# Substitutions in a minibinder against an alpha-D-phosphohexomutase domain protein

The target is an alpha-D-phosphohexomutase C-terminal domain-containing protein from Eubacteriales.

Target sequence: MTEVILEKKQPLSKLAEPVHIYPQVLENIRVKDKRAAREDADAQNAICQVEQKLGKEGRILVRESGTEPVMRVMVETVDPAICREYVDQVISIIIAKGHPEVL

Starting binder sequence: MSELEKLLEKGELSRDTILKIMMLLLKELNEFAKGRKSKKALEEFRKYIIRFYRKLMKKNKKDPEYKEMIKSMFKYLMRRLEEAMKEAQ

The two are predicted to dock like this:
């Protein structure tokens, strides 16, 4: 019985396949206040909607940097155009809510 | 692009209208990137974005926070455009 924690849901032969890594898009955006940007209700709602639309076929990760005033937005799914569309959607809301650093 | 011009013709631009404008411009940029459009087509789109930015800055004179949002939108769009133009070379 194979009980490797990282491989519990995947047999070893599947890990040896050239797993097609889904395309991903990552954007960093500098913000005035990481906490305010992370806690923004409209941004959180947009992230939730993206999660629902992605379903099983991808994921969205939105994280604040621990050391810099930066929010990171990443989407990975089967189609790079969809990745870009969803990242742009979240970034656009962050911008429209006034979170970005002033130039 | 007619939808963008209709949004621009609204009087005072709300945050929701700015969000719609930004999403439409990004959608258009992404269509160029998807097709791997020529550098010349991307340069024409750059000129359009700059002209559109100037129109937006004229419309919302009373609220400096709106100007900051429009500048942030433009900064993001131009960076994305620069990346697309680099790939077209």
């Amino acid at each position: 019985m194979t009980e490797v924690i990282l491989e519990k849901k995947q047999p070893l032969s599947k890990l040896a396949e050239p797993v097609h890594i889904y395309p991903q898009v990552l954007e960093n955006i500098r913000v005035k206040d990481k906490r305010a940007a992370r806690e923004d209700a409209d941004a959180q709602n947009a992230i939730c909607q993206v999660e629902q639309k992605l379903g099983k076929e991808g994921r969205i990760l939105v994280r604040e940097s621990g050391t810099e005033p930066v929010m990171r937005v990443m989407v990975e799914t089967v189609d790079p155009a969809i990745c870009r569309e969803y990242v742009d959607q979240v970034i656009s809301i962050i911008i429209a809510k006034g979170h970005p650093e002033v130039l | 692009m007619s939808e963008l011009e209709k949004l621009l013709e609204k009087g005072e631009l709300s945050r929701d209208t700015i969000l719609k404008i930004m999403m439409l411009l990004l959608k258009e940029l992404n269509e160029f990137a998807k097709g791997r459009k020529s550098k010349k087509a991307l340069e024409e789109f750059r000129k359009y974005i700059i002209r559109f930015y100037r129109k937006l800055m004229k419309k919302n004179k009373k609220d400096p926070e709106y100007k900051e949002m429009i500048k942030s939108m433009f900064k993001y769009l131009m960076r994305r455009l620069e990346e697309a133009m680099k790939e077209a070379q």

All structures and binding effects described here are computed predictions, not measurements.

## Met22→Asn

Basically, Met22→Asn leaves predicted binding where it is. In the binder's second helix, methionine lies against target Ser92 and Ile95. Asparagine instead forms a hydrogen bond with Ser92, while binder Met73 picks up contact with Ile95. These gains may offset the lost packing. The starting design remains the baseline, against which candidates are compared.

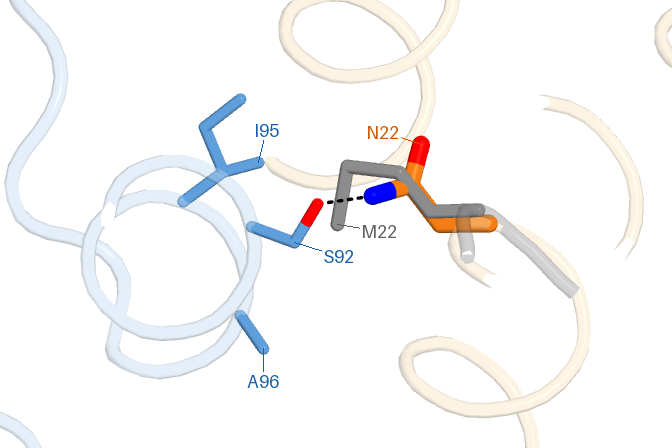
Met22→Asn with target Ser92, Ile95 and Ala96, showing the old side chain in gray, the new one in orange and target residues in blue. Throughout, dashed lines are the polar contacts of just the one model drawn; some don't hold up in repeat predictions, and the text doesn't count them.

## Arg15→Pro

The modelled interface after Arg15→Pro is plausibly as stable as before. The arginine, also in helix 2, donates a hydrogen bond to the backbone of target Ala96. Proline cannot do so and only grazes that residue, and binder Leu19 and Met69 lose their Ala96 contacts too. These interactions seem dispensable, but the substitution brings no gain and is not kept.

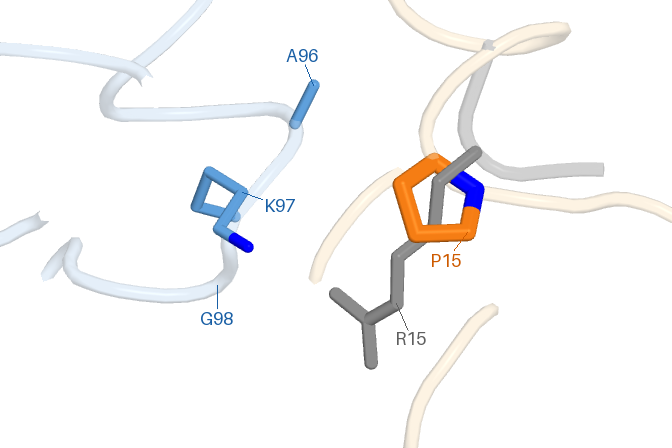
Arg15→Pro with target Ala96, Lys97 and Gly98.

## Leu19→Met/Leu26→Lys/Met69→Glu/Lys75→Ala

For the binder carrying these four substitutions, predicted association is strongly disfavored relative to the baseline. The candidate cannot be placed reliably on the target, so its contacts are unknown. In the baseline's helix 2, Leu19 covers target Ser92, Ile93 and Ala96, and Leu26 rests against target Asp88. In helix 4, Met69 meets target Ala96 and Gly98, while Lys75 brushes target Leu103. Putting charges at two packing positions is a plausible cause, since burying a charge strips it of water. The baseline stands.

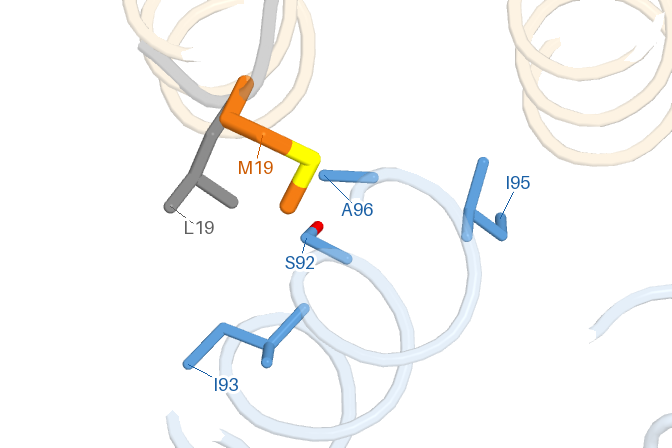
Leu19→Met with target Ser92, Ile93, Ile95 and Ala96, the variant superimposed on the earlier design's pose.

## Met23→Leu

Met23→Leu appears to have no effect on predicted binding. From helix 2, both side chains lie against Gln89 and Ser92 of the target helix. They are similar in size and both nonpolar, which probably makes them interchangeable here. The baseline keeps methionine.

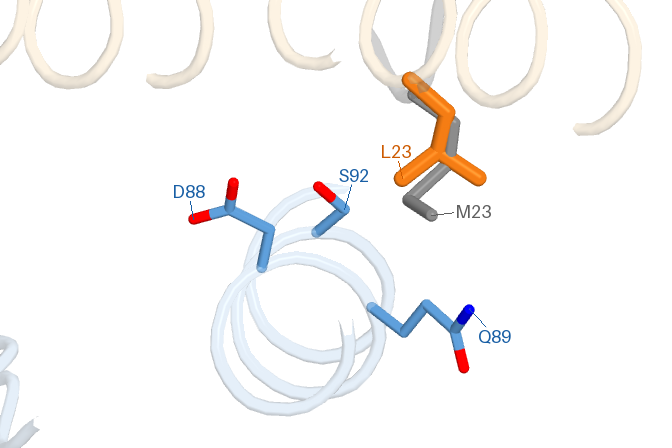
Met23→Leu with target Asp88, Gln89 and Ser92.

## Met69→Ile

Basically, Met69→Ile pushes predicted binding upward. Isoleucine retains methionine's contacts with target Ala96 and Gly98 and adds target Ile95. Binder Arg15 also gains a hydrogen bond to the backbone of target Lys97. A branched, less flexible side chain may fit better where the target helix gives way to a loop. This candidate becomes the baseline.

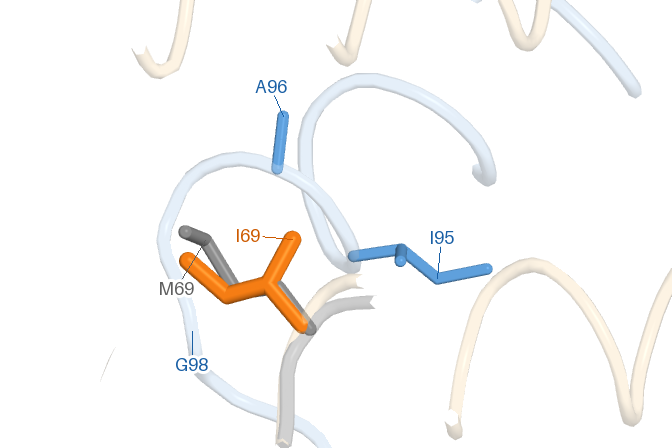
Met69→Ile with target Ile95, Ala96 and Gly98.

## Arg15→Ala/Lys34→Arg/Arg79→Gln/Arg80→Ile

The modelled interface after these substitutions is plausibly less stable. Ala15 loses the hydrogen bond to target Lys97. In helix 4, Gln79 reduces a salt bridge with target Glu27 to a hydrogen bond. Ile80 gives up a salt bridge with target Asp88 and most of the contact with target Arg84, though it also removes a close approach of like charges there.

In return, Arg34 in helix 2 pairs with target Asp79 and settles against target Ala81, and binder Tyr76 gains packing against Asp88. The lost salt bridges may outweigh these gains, but their individual costs cannot be separated. The baseline is unchanged.

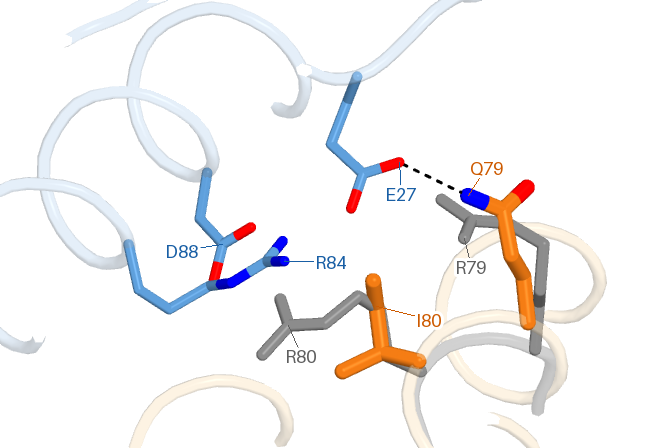
Arg80→Ile and Arg79→Gln with target Glu27, Arg84 and Asp88.

## Arg79→Lys

For the binder carrying Arg79→Lys, predicted association is on par with the baseline. Lysine preserves the salt bridge to Glu27 on the target's strand, suggesting that either positive side chain serves. Elsewhere, binder Arg15 comes near the like charge of target Lys97. Arg79 stays.

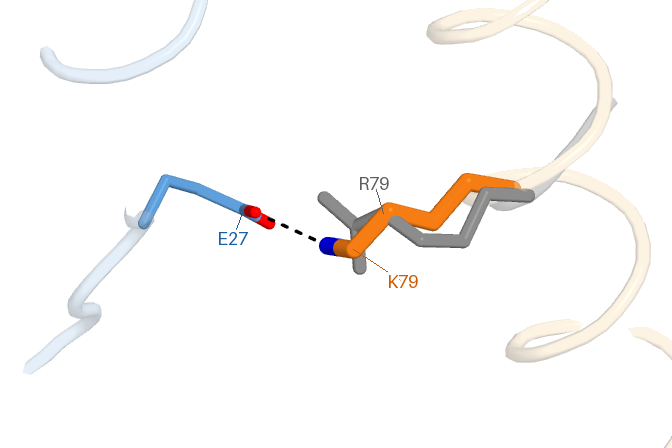
Arg79→Lys with target Glu27.

## Met22→His/Glu68→Met/Ile69→Leu/Met73→Val

Together, these substitutions appear to impair predicted binding severely. His22 touches and hydrogen-bonds to target Ser92 but loses target Ile95. In helix 4, Met68 keeps the contact with target Val102, Leu69 keeps target Ile95 and Ala96 but loses Gly98, and Val73 stays at the fringe of Ile95. Binder Ser72 loses target Pro100, and binder Arg15 shifts its hydrogen bond from target Lys97 to Ala96.

A poorer fit against the target's loop may contribute, although these modest changes do not fully explain so large a drop. None is kept.

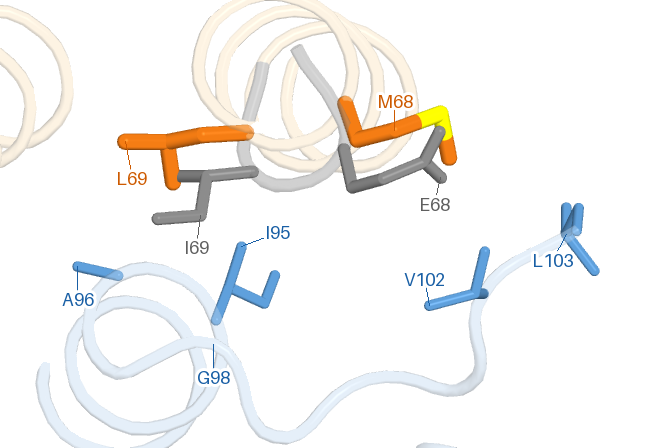
Ile69→Leu and Glu68→Met with target Ile95, Ala96, Gly98, Val102 and Leu103.

## Asn30→Arg/Lys75→Arg

Basically, Asn30→Arg/Lys75→Arg raises predicted binding. In helix 2, Asn30 offers a hydrogen bond to target Asp88. Arginine makes this a salt bridge and lays its long side chain along target Arg84 and Glu85. In helix 4, Arg75 reaches target Leu103, which lysine does not contact steadily. Charge pairing and added packing could both help, and the pair enters the baseline together.

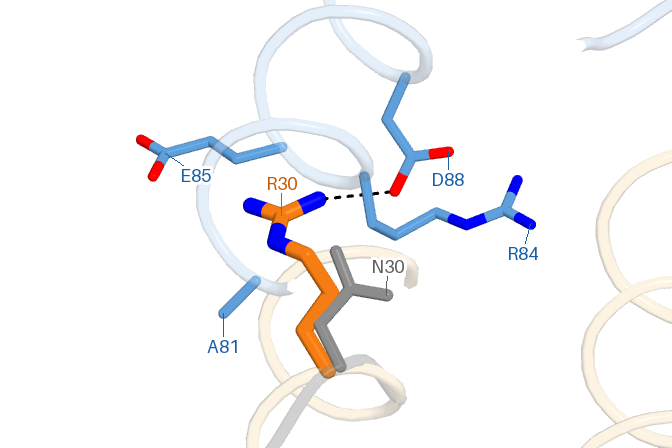
Asn30→Arg with target Ala81, Arg84, Glu85 and Asp88.

## Ile18→Leu/Met73→Ser

The modelled interface after Ile18→Leu/Met73→Ser is plausibly as stable as before. Position 18 in helix 2 has no lasting target contact with either residue, and position 73 only skims target Ile95. Nearby changes may cancel out: binder Met23 gains target Ile93 and binder Glu65 pairs with target Lys32, while binder Arg15 loses its bond to target Lys97 and binder Ile69 loses Ile95. The baseline stands.

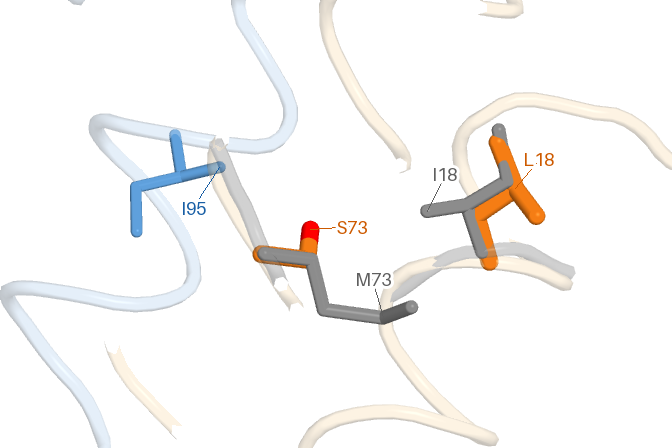
Met73→Ser and Ile18→Leu with target Ile95.

## Arg15→Asp/Arg30→Thr/Lys34→Arg/Tyr76→Asp

For the binder carrying this set, predicted association is far less favorable than for the baseline. No dependable bound arrangement emerges. In the baseline, Tyr76 in helix 4 lies against target Glu27, Ile91 and Ile95 and hydrogen-bonds to target Asp88. Aspartate would put a negative charge beside two acids and a nonpolar patch. Thr30 would also forfeit the salt bridge to Asp88. Both are plausible causes, though the changes at binder positions 15 and 34 cannot be excluded. The candidate is dropped.

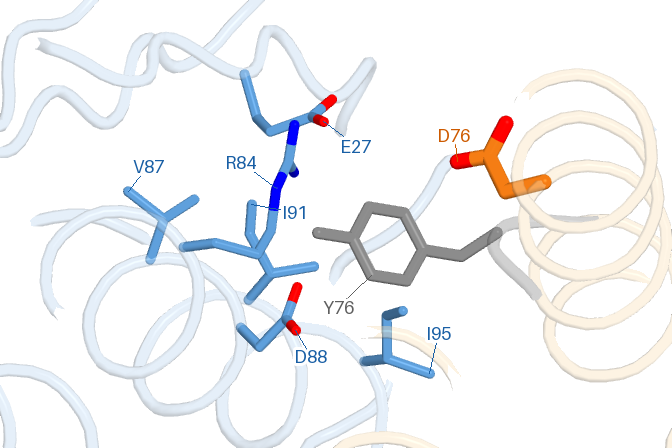
Tyr76→Asp with target Glu27, Asp88, Ile91 and Ile95, the variant superimposed on the earlier design's pose.

## Arg79→Lys alongside Arg30 and Arg75

On the updated baseline, Arg79→Lys appears to leave predicted binding unchanged. The salt bridge to target Glu27 again survives, while binder Met23 loses contact with target Gln89. Charge seems to matter more at position 79 than the exact shape of the group carrying it. Arginine is retained.

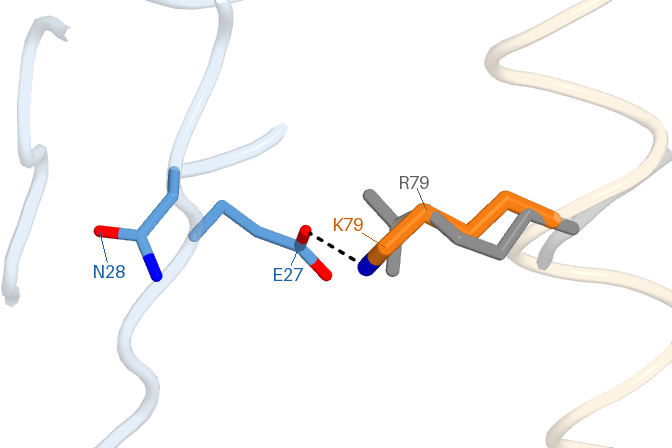
Arg79→Lys with target Glu27 and Asn28.

## Tyr76→Met

Basically, Tyr76→Met moves predicted binding neither up nor down. Methionine keeps the contact with target Ile95 but gives up target Glu27, Ile91 and the hydrogen bond to Asp88. The contacts do not explain why this costs so little, but neither the ring nor its hydroxyl seems essential. The baseline keeps tyrosine.

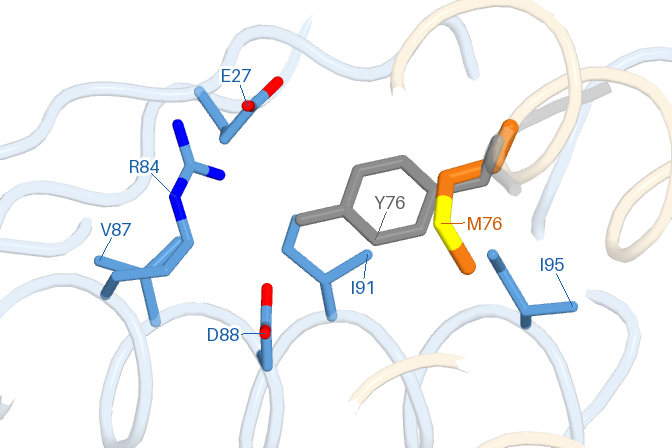
Tyr76→Met with target Glu27, Asp88, Ile91 and Ile95.

## Leu19→Arg/Arg30→Met/Ile69→Thr/Tyr76→Leu

The modelled interface after these substitutions is plausibly much less stable. The binder's placement is too uncertain to assign contacts. Arg19 would bring a charge against target Ile93 and Ala96, Met30 cannot form a salt bridge with target Asp88, and Thr69 would offer less nonpolar surface to target Ile95 and Ala96. Leu76 removes the aromatic ring, although methionine's result suggests that this alone is tolerable. The losses may be cumulative, and the baseline stands.

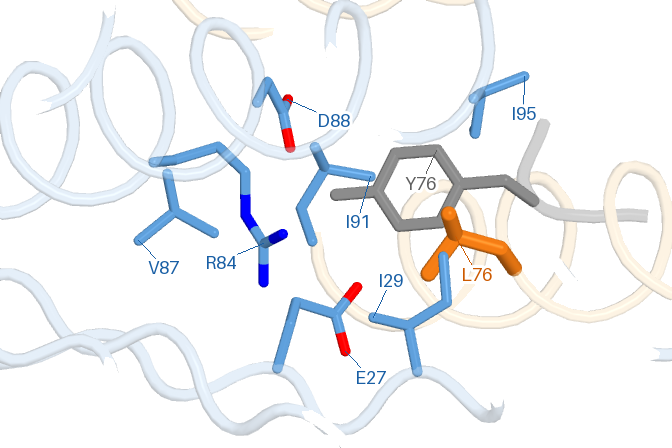
Tyr76→Leu with target Glu27, Ile29, Asp88, Ile91 and Ile95.

## Glu43→Arg

For the binder carrying Glu43→Arg, predicted association matches the baseline. This position lies in helix 3, and neither side chain engages the target consistently, which probably explains why reversing its charge makes no difference. Glutamate stays.

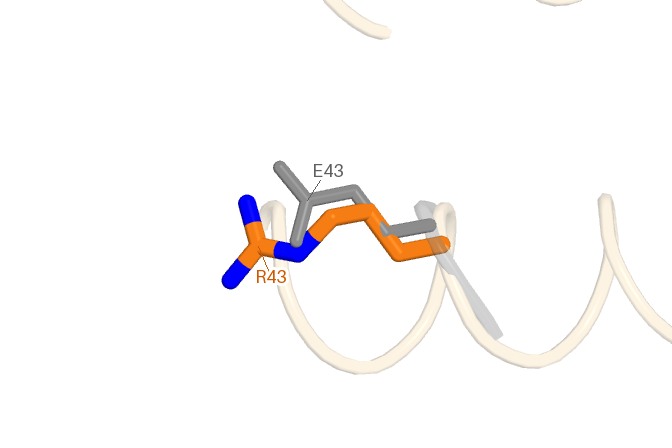
Glu43→Arg, with no target residue close enough to be drawn.

## Arg15→Pro/Arg79→Lys

Arg15→Pro/Arg79→Lys appears to have no effect on predicted binding. Pro15 loses the hydrogen bond to target Lys97, but also the nearby repulsion from its charge. Binder Leu19 and Ile69 release target Ala96 as binder Ile18 takes it up, and Lys79 still pairs with target Glu27. The result agrees with each substitution's behavior alone, and the baseline is unchanged.

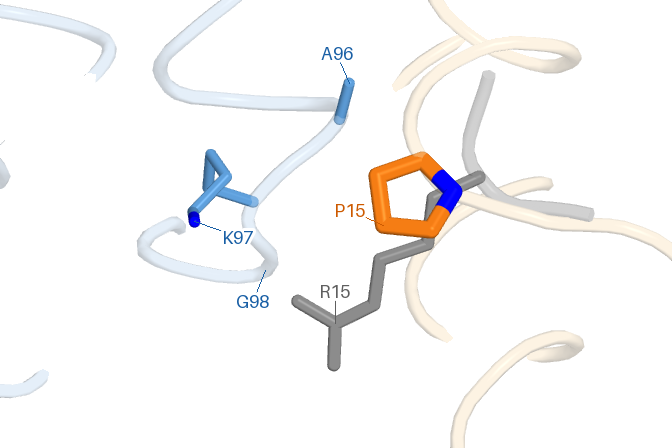
Arg15→Pro with target Ala96, Lys97 and Gly98.

## Lys27→Ser/Tyr66→Leu/Tyr76→Trp/Leu77→Val

Basically, these four substitutions push predicted binding upward. Trp76 keeps tyrosine's contacts with target Glu27, Ile91 and Ile95 and extends along the target strand to Asn28 and Ile29. The hydrogen bond to target Asp88 disappears, as does binder Ile69's contact with Ile95.

Binder positions 27 (helix 2), 66 and 77 (helix 4) make no sustained target contact before or after. The broader tryptophan ring is therefore the likeliest source of the gain, but the others could act through the binder's own fold. All four enter the baseline.

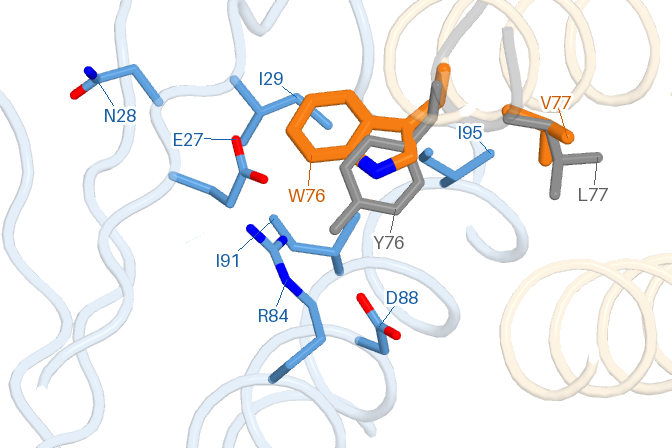
Tyr76→Trp and Leu77→Val with target Glu27, Asn28, Ile29, Ile91 and Ile95.

## Leu26→Arg

The modelled interface after Leu26→Arg is plausibly far less stable. Arginine keeps leucine's contact with target Asp88 and adds a salt bridge to target Glu85 and a hydrogen bond to target Ser92. Binder Arg30 also gains a salt bridge to Glu85, and binder Ile69 regains target Ile95. However, Arg30 stops packing against target Arg84 and Glu85, and binder Met23 loses Ser92.

The long, charged side chain probably crowds its neighbors and pays a penalty for leaving water. Additional polar contacts need not make a better interface. Leu26 stays.

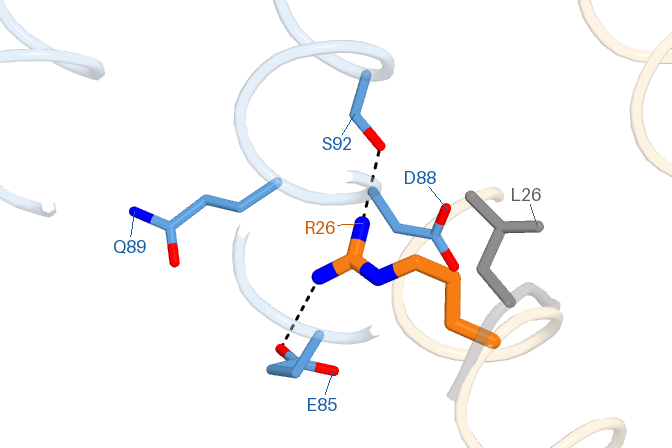
Leu26→Arg with target Glu85, Asp88, Gln89 and Ser92.

## The resulting design

The best design carries Lys27→Ser/Asn30→Arg/Tyr66→Leu/Met69→Ile/Lys75→Arg/Tyr76→Trp/Leu77→Val. It is predicted to bind far better than the starting design, with a confidently modelled interface.

Final binder sequence: MSELEKLLEKGELSRDTILKIMMLLLSELREFAKGRKSKKALEEFRKYIIRFYRKLMKKNKKDPELKEIIKSMFRWVMRRLEEAMKEAQ

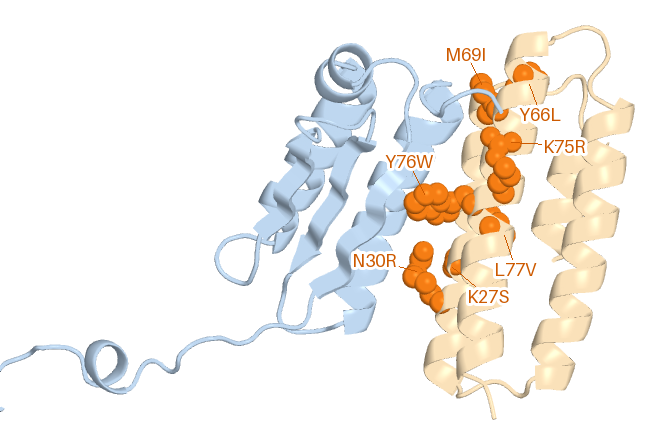
The whole final complex, with the target in pale blue, the binder in pale orange and side chains that differ from the start as orange spheres.

## What the predictions favor for this target

The predictions favor a largely nonpolar face against the target helix from Asp88 to Ala96, supplied by binder Leu19, Met22, Met23 and Leu26. Position 23 also accepts leucine, and position 22 asparagine. Isoleucine is preferred to methionine at binder position 69, beside target Ala96 and Gly98. Binder Glu68, Ser72 and Arg75 cover the following target loop at Val102, Pro100 and Leu103. At binder position 76, the best design uses tryptophan to span the target's strand (Glu27 to Ile29) and helix (Ile91 and Ile95).

Around this core, positive side chains suit the target's acids: arginine at binder positions 30 and 80 for Asp88, and arginine or lysine at 79 for Glu27. Support for these charges comes from combined substitutions. Binder positions 15, 18, 43 and 73 tolerate the replacements tried in neutral candidates.

The clearest thing to avoid is arginine at binder position 26, which sharply lowers predicted binding by itself. Charges at binder positions 19, 69 and 76 also look unfavorable, though each appears only alongside other substitutions. The predictions favor salt bridges that leave the central packing intact.